This lecture concerns a (2Fe-2S) ferredoxin domain-containing protein from unclassified Acidobacteriota, and the sequence shown may be one domain of it. Ferredoxins are small electron carriers built around an iron-sulfur cluster.

Target sequence: MPRVFRKQVLVCTSEGEGKCASKGSLEVFQKFRDEVKARNLADIIVTKLGCTGQHPTGPTVVIHPDGLWYQRVTPDVVVEIIEQHLVGGKPVERLINPEMKVTG

The binder is a 67-residue minibinder. Its starting sequence is the first parent, the design each new round is compared with until something beats it.

Starting binder: QHFDFNDRPPEVPKRLVERILLDYYRRHGRKQGLIPFRFKGIDYQIFYFLDKKGRFIVNVEEAFADQ

Here is the predicted structure of the unmutated complex.
């Protein structure tokens, strides 16, 4: 039986010039993991994600099951995303990638 | 159906992932999703989304491999 978490944070860590890893997304991934662990948020898991084609707006973070794509995520906004959105239920609107909104 | 695999462990067959993904998409009709599956005793996840041309962009990772 596969494990299901309340939320999964998918951090794009694609390597290559101009891609998310060159923009510091591994630090973003590590910050998310560290801060989720520090808060004992056992219902949230943080995983890496491959290339999404969103290189100009990286670092990219996707929140599942919300289907929400954050853009230009740096380590300094990680705690805000965790506390306001993942715990508080209110997406951080200024960081949402408008090109990746899911309708319907 | 057009699939672009951006990441996939080499031991996981493409055709298996395509079949799982298409079955999920047929049932749910969502433009993106995260689909768990087990293969040879190992848990994996498919993350997919549809690009602007309607192609499936597919990432497959071993579930919970990072500690």
């Amino acid at each position: 039986m596969p494990r299901v978490f309340r939320k999964q944070v998918l951090v794009c860590t694609s390597e290559g010039e101009g891609k998310c890893a060159s923009k510091g997304s591994l630090e973003v991934f590590q910050k998310f993991r560290d801060e989720v662990k520090a808060r004992n948020l056992a219902d949230i898991i943080v995983t890496k994600l491959g290339c999404t084609g969103q290189h100009p707006t990286g670092p990219t973070v996707v929140i599942h099951p919300d289907g929400l794509w954050y853009q230009r995520v740096t380590p300094d906004v990680v705690v805000e995303i965790i506390e306001q959105h993942l715990v508080g239920g209110k997406p951080v609107e200024r960081l949402i990638n408008p090109e990746m909104k899911v309708t319907g | 159906q057009h699939f672009d695999f951006n990441d996939r462990p080499p031991e996981v067959p493409k055709r298996l992932v395509e079949r799982i993904l298409l079955d999920y998409y047929r049932r749910h009709g969502r433009k993106q999703g995260l689909i768990p599956f087990r293969f040879k005793g190992i848990d994996y996840q498919i993350f997919y989304f549809l690009d602007k041309k309607g192609r499936f962009i597919v990432n497959v990772e071993e579930a919970f491999a990072d500690q």

The site on the target is mixed. Its strands offer a greasy patch (L10, L49, V62, W69) and a run from I44 to T47. Around these lie R3 and F5 near the start of the chain, the basic helix residues R33 and K37, the G50–T52 loop, and E99 and M100 near the end. Everything here, structures and outcomes alike, is computed from predicted models judged at the interface, not measured.

### Round 1: D7→F + F64→I

Q: Good or bad for binding: D7→F + F64→I?

A: Bad, the model predicts, and the parent stays. In the parent, the binder's loop residue F64 packs against target R3, F5 and I45, while D7 only grazes G50. With both mutations the model settles on no reliable docking. Isoleucine has no aromatic ring to offer R3 and F5, which may matter, but the two changes can't be separated.

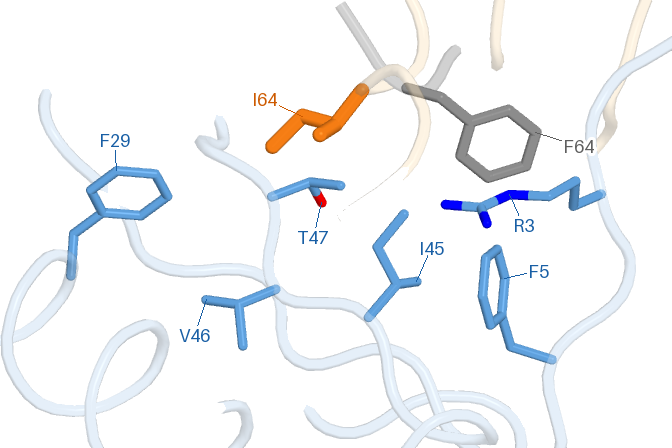
F64→I on the binder, with the old side chain gray, the new one orange and target residues R3, F5, F29, I45, V46 and T47 blue. Only one of the repeated predictions is pictured each time, with dashes for its possible hydrogen bonds; a bond that most other predictions lack is treated as absent in the text.

### Round 2: F47→W + F64→L

Q: In the computational model, does F47→W + F64→L tighten or loosen the complex with the target?

A: It loosens the complex, so the parent is kept. F47 sits mid-strand on the binder and fills the greasy patch of L49, V62 and W69; F64 is the loop residue from Round 1. The variant has no dependable modelled pose. Tryptophan is also aromatic but bulkier, so it may simply be too large here.

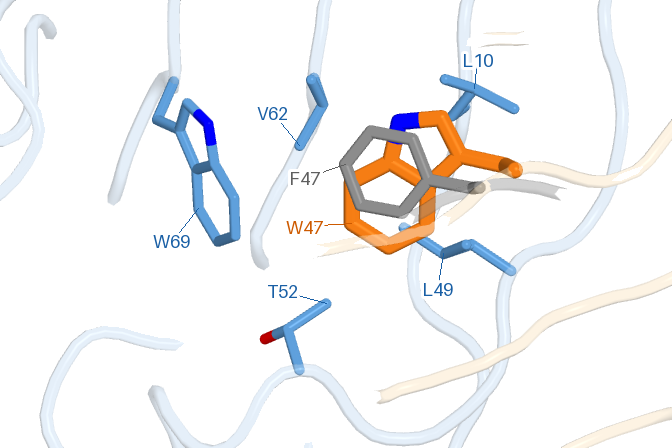
F47→W beside target residues L10, L49, T52, V62 and W69.

### Round 3: L34→R + Q67→N

Q: Hey, L34→R + Q67→N: good idea or bad idea for binding?

A: Bad idea; predicted binding drops, and the parent stands. Binder L34, on strand 2, packs on target Q8, L10 and H64. Q67, at the chain's end, has only a slight touch on R33. The model no longer places the variant with confidence. A likely reason is that arginine brings charge to a spot where leucine was resting partly on another leucine.

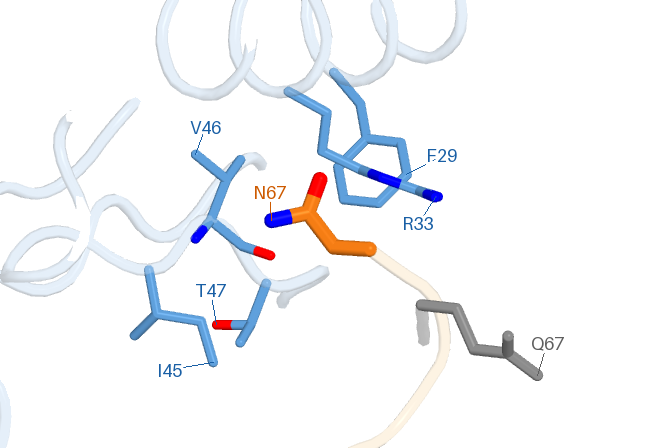
Q67→N laid onto the earlier design's pose, near target residues F29, R33, I45, V46 and T47.

### Round 4: L34→Y + Q67→A

Q: Predict the outcome of L34→Y + Q67→A on complex formation with the target.

A: Complex formation is predicted to be disfavoured; the parent is unchanged. The same two binder positions move, and again no trustworthy pose emerges. Tyrosine carries no charge, so charge can't be the whole story at 34. Its larger, ring-shaped side chain may fit poorly where leucine met Q8, L10 and H64.

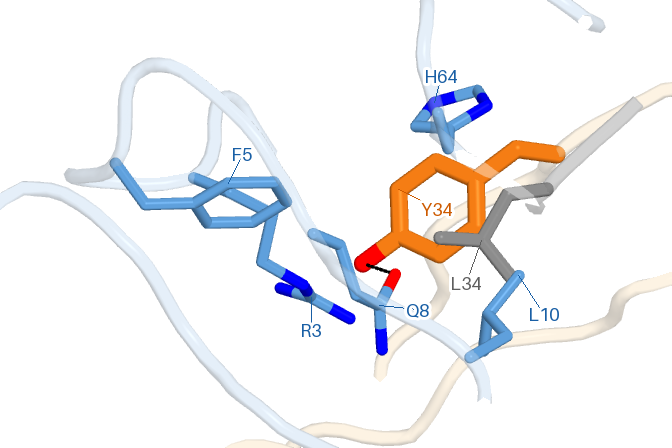
L34→Y with target residues R3, F5, Q8, L10 and H64.

### Round 5: N6→M + N59→G

Q: Were the binder to carry N6→M + N59→G, how would it fare against the target relative to the parent?

A: Likely worse than the parent, which carries on. Both asparagines serve the target's G50 corner: N6, in a loop, hydrogen-bonds to the backbone of C51 and packs on it, while N59, on strand 4, packs on L49 and G50. The variant's docking is unresolved. Methionine can't make N6's side-chain hydrogen bond and glycine has no side chain at all, a plausible double loss.

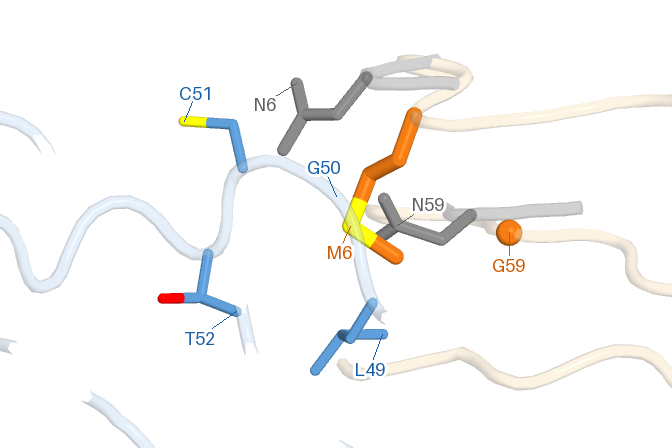
N6→M and N59→G around target residues L49, G50, C51 and T52.

### Round 6: Q32→M + Q67→N

Q: Thinking about Q32→M + Q67→N for the binder. Worth it?

A: Probably not; binding is predicted to fall, and the parent remains. Binder Q32, on strand 2, packs on G67 and W69 and hydrogen-bonds to W69. M32 keeps the packing and adds V62, but it can't form that bond, which may be the cost. N67 finds no lasting partner on the target.

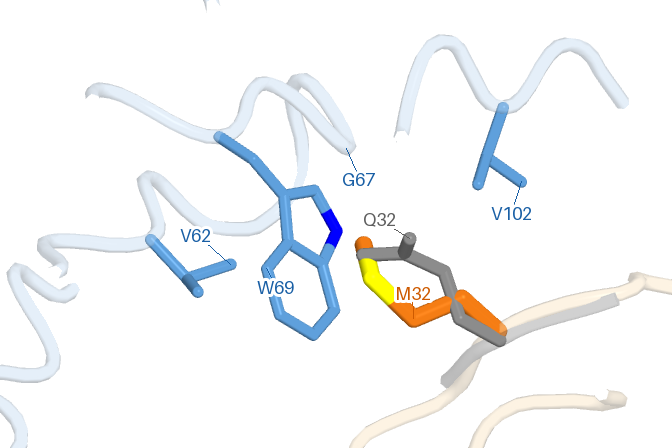
Q32→M with target residues V62, G67, W69 and V102.

### Round 7: E61→F + Q67→N

Q: Good or bad for binding: E61→F + Q67→N?

A: Good, by prediction, and this becomes the new parent. On strand 4, E61 merely brushed K48 and G50; F61 now packs on T47. At the chain's end, N67 gains a hydrogen bond to the backbone of V46. Q67→N also appeared in two weaker designs, so it is no guaranteed gain, and the credit here belongs to the pair.

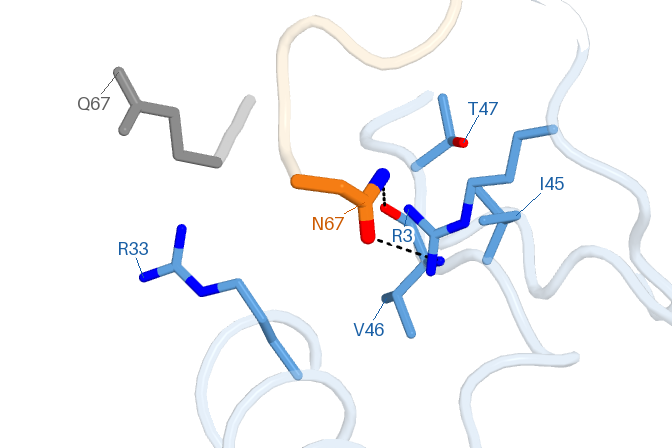
Q67→N near target residues R3, R33, I45, V46 and T47.

### Round 8: F64→L + N67→K

Q: In the computational model, does F64→L + N67→K tighten or loosen the complex with the target?

A: It loosens the complex, and the Round 7 parent holds. L64 keeps only a faint touch on I45, having left R3 and F5. K67 loses the bond to V46's backbone and finds nothing steady; its positive charge may be unwelcome near R33. Binder D66 also lets go of F29 and K48.

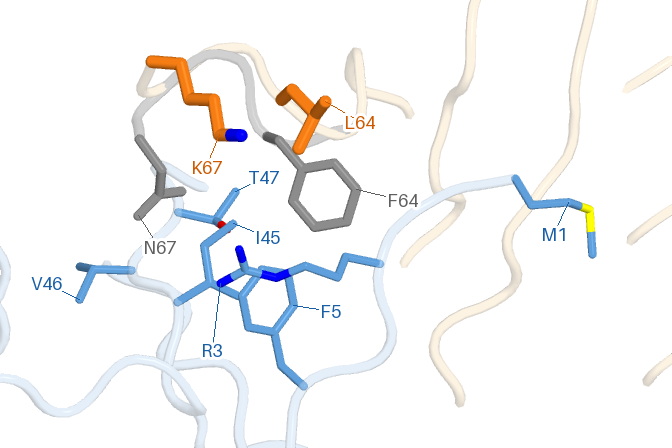
F64→L and N67→K, with target residues M1, R3, F5, I45, V46 and T47.

### Round 9: F49→Q + N67→D

Q: Hey, F49→Q + N67→D: good idea or bad idea for binding?

A: Bad idea; binding drops in the prediction, and the parent is retained. Binder F49, on strand 3, packs on T52, W69 and M100, but Q49 keeps only W69. D67 trades its backbone bond for a salt bridge with R3, and that doesn't rescue the design. Glutamine's polar end is probably a poor match for greasy M100.

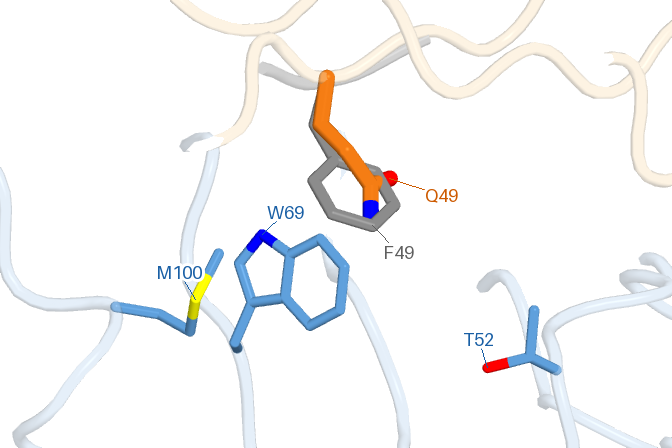
F49→Q against target residues T52, W69 and M100.

### Round 10: Q45→P + F49→W

Q: Predict the outcome of Q45→P + F49→W on complex formation with the target.

A: Complex formation is predicted to be strongly disfavoured, so the parent stays put. Q45 and F49 share the binder's strand 3, where Q45 hydrogen-bonds to target Q8. Now no firm pose is found. Proline's side chain can't hydrogen-bond, a likely part of the damage, though W49 can't be cleared.

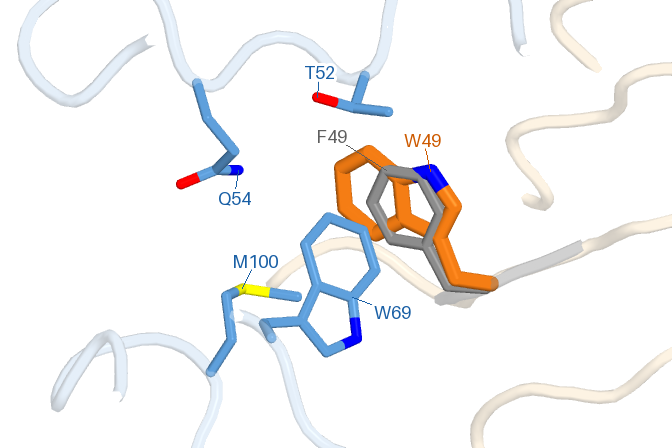
F49→W laid onto the earlier design's pose, near target residues T52, Q54, W69 and M100.

### Round 11: N6→F + F49→L

Q: Were the binder to carry N6→F + F49→L, how would it fare against the target relative to the parent?

A: Likely on par with the parent, which is therefore kept. F6 still packs on C51 but gives up the backbone bond. L49 holds W69 and M100 while losing T52. Small gains, D66 on T47 and N67 on I45, sit beside small losses, Q32 on G67 and L34 on Q8. Leucine, being nonpolar, plausibly still suits M100.

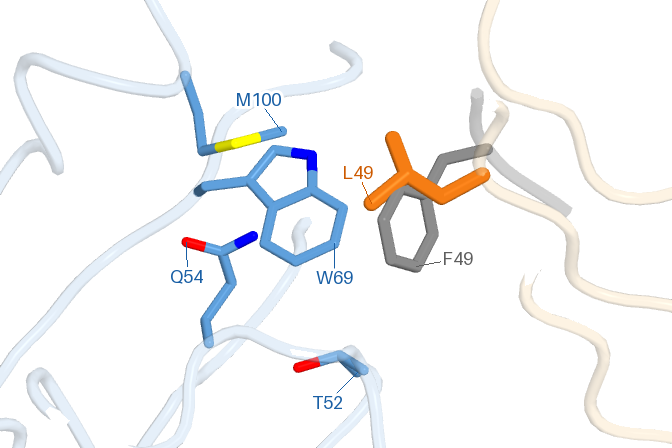
F49→L with target residues T52, Q54, W69 and M100.

### Round 12: Q32→T + N67→Y

Q: Thinking about Q32→T + N67→Y for the binder. Worth it?

A: Probably not; a large fall in binding is predicted, and the parent survives. T32 packs on W69 without the hydrogen bond Q32 made there, perhaps because it is shorter. Y67 loses the V46 backbone bond and only skims R33, V46 and K48. The whole pose shifts, and L34 and D66 lose contacts too.

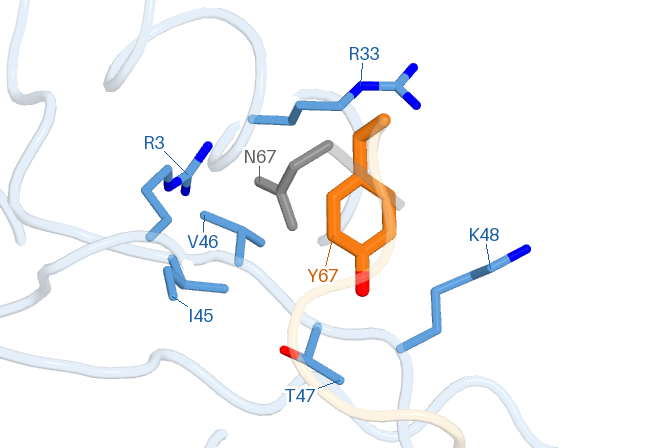
N67→Y among target residues R3, R33, I45, V46, T47 and K48.

### Round 13: F64→W + D66→V

Q: Good or bad for binding: F64→W + D66→V?

A: Bad, the model expects, leaving the parent in place. W64 keeps all of F64's partners: R3, F5 and I45. V66, however, loses D66's packing on F29 and K48 and its bond to K48's backbone, since valine's side chain can't hydrogen-bond. N67's bond to V46 goes as well. The contacts point towards V66 without proving it.

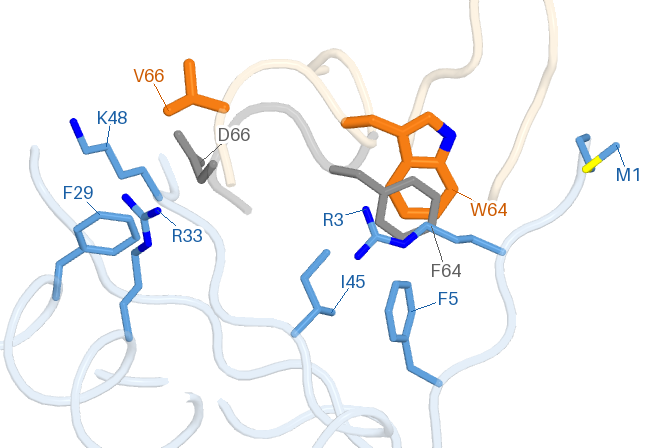
F64→W and D66→V near target residues M1, R3, F5, F29, R33, I45 and K48.

### Round 14: F47→K + F49→L

Q: In the computational model, does F47→K + F49→L tighten or loosen the complex with the target?

A: It loosens the complex badly, and the parent is untouched. F47 packs on L10, L49, V62 and W69, and the variant has no convincing pose. L49 was tolerated in Round 11 beside a different partner, so suspicion falls on K47: a charged side chain is a poor match for so greasy a patch.

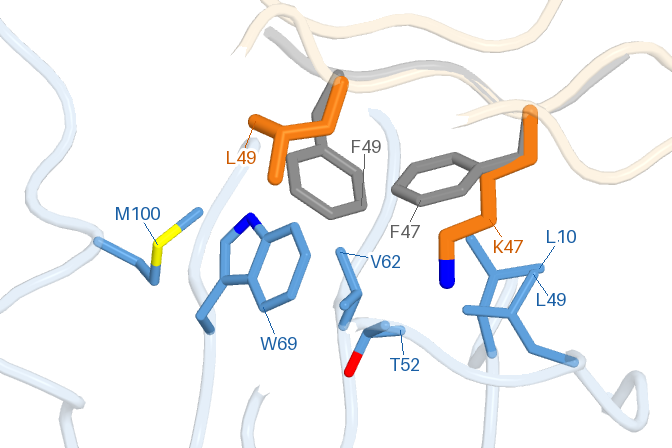
F47→K and F49→L laid onto the earlier design's pose, with target residues L10, L49, T52, V62, W69 and M100.

### Round 15: D4→E + F64→Q

Q: Hey, D4→E + F64→Q: good idea or bad idea for binding?

A: Good idea; predicted affinity rises by a wide margin, and this is the new parent. Q64 leaves R3 and F5, packs on I45 and T47, and hydrogen-bonds to T47 and to V46's backbone. Glutamine's polar amide probably suits that stretch. D43 now packs on P2, A65's backbone bonds to R3, and N67 packs on R33, while D66 loses F29 and K48. Residue 4 has no steady target contact before or after, so the contacts don't show what E4 adds, if anything.

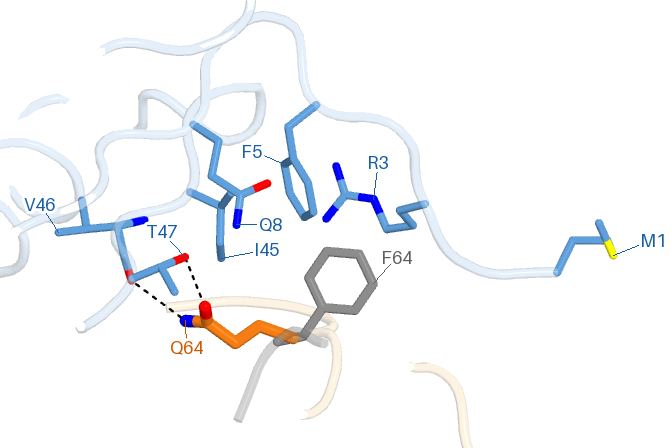
F64→Q with target residues M1, R3, F5, Q8, I45, V46 and T47.

### Round 16: D43→N + Q45→E

Q: Predict the outcome of D43→N + Q45→E on complex formation with the target.

A: Complex formation is predicted to be heavily disfavoured; the Round 15 parent stays. Both residues lie on the binder's strand 3. N43 loses P2, and E45 hardly meets Q8, where Q45 made a hydrogen bond. L34 also leaves Q8, and Q64 loses its V46 bond and T47 packing. Each mutation alters charge, which may upset this corner, but the pair can't be split.

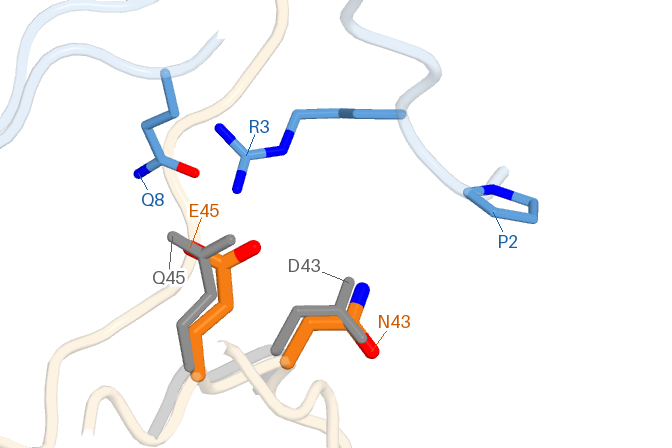
Q45→E and D43→N by target residues P2, R3 and Q8.

### What this target wants

The overall best is the Round 15 design, predicted to be far better than the start. It carries D4→E, E61→F, F64→Q and Q67→N.

Final binder: QHFEFNDRPPEVPKRLVERILLDYYRRHGRKQGLIPFRFKGIDYQIFYFLDKKGRFIVNVFEAQADN

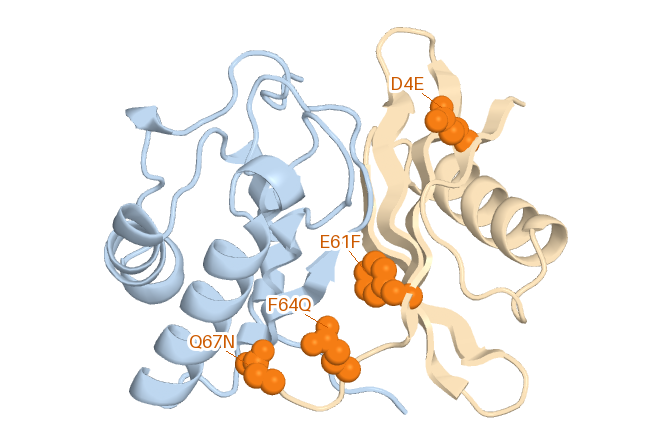
The whole final complex, target pale blue and binder pale orange, with side chains that differ from the start as orange spheres.

The predictions favor a greasy core with polar residues around it. At 47, keep phenylalanine against L10, L49, V62 and W69; designs with tryptophan or lysine there fare worse. At 49, a nonpolar side chain of moderate size seems best: leucine passes in one pairing, while designs with glutamine or tryptophan fall. At 34, leucine outdoes arginine and tyrosine.

Around that core, hydrogen bonding matters. Glutamine at 32 reaches W69, and glutamine at 45 reaches Q8; every replacement tried at either coincides with a loss. Along I44 to T47, the best design uses glutamine at 64 and asparagine at 67, with phenylalanine at 61 on T47. Lysine, aspartate and tyrosine at 67 all appear in weaker designs. Asparagine at 6 looks useful but not essential, since phenylalanine there comes out level in one pairing.

What to avoid, then, is charge in the greasy patch, oversized rings at 47 and 49, and the loss of side-chain hydrogen bonds at 32 and 45. Every round changes two residues at once, so these lessons about single positions remain inferences.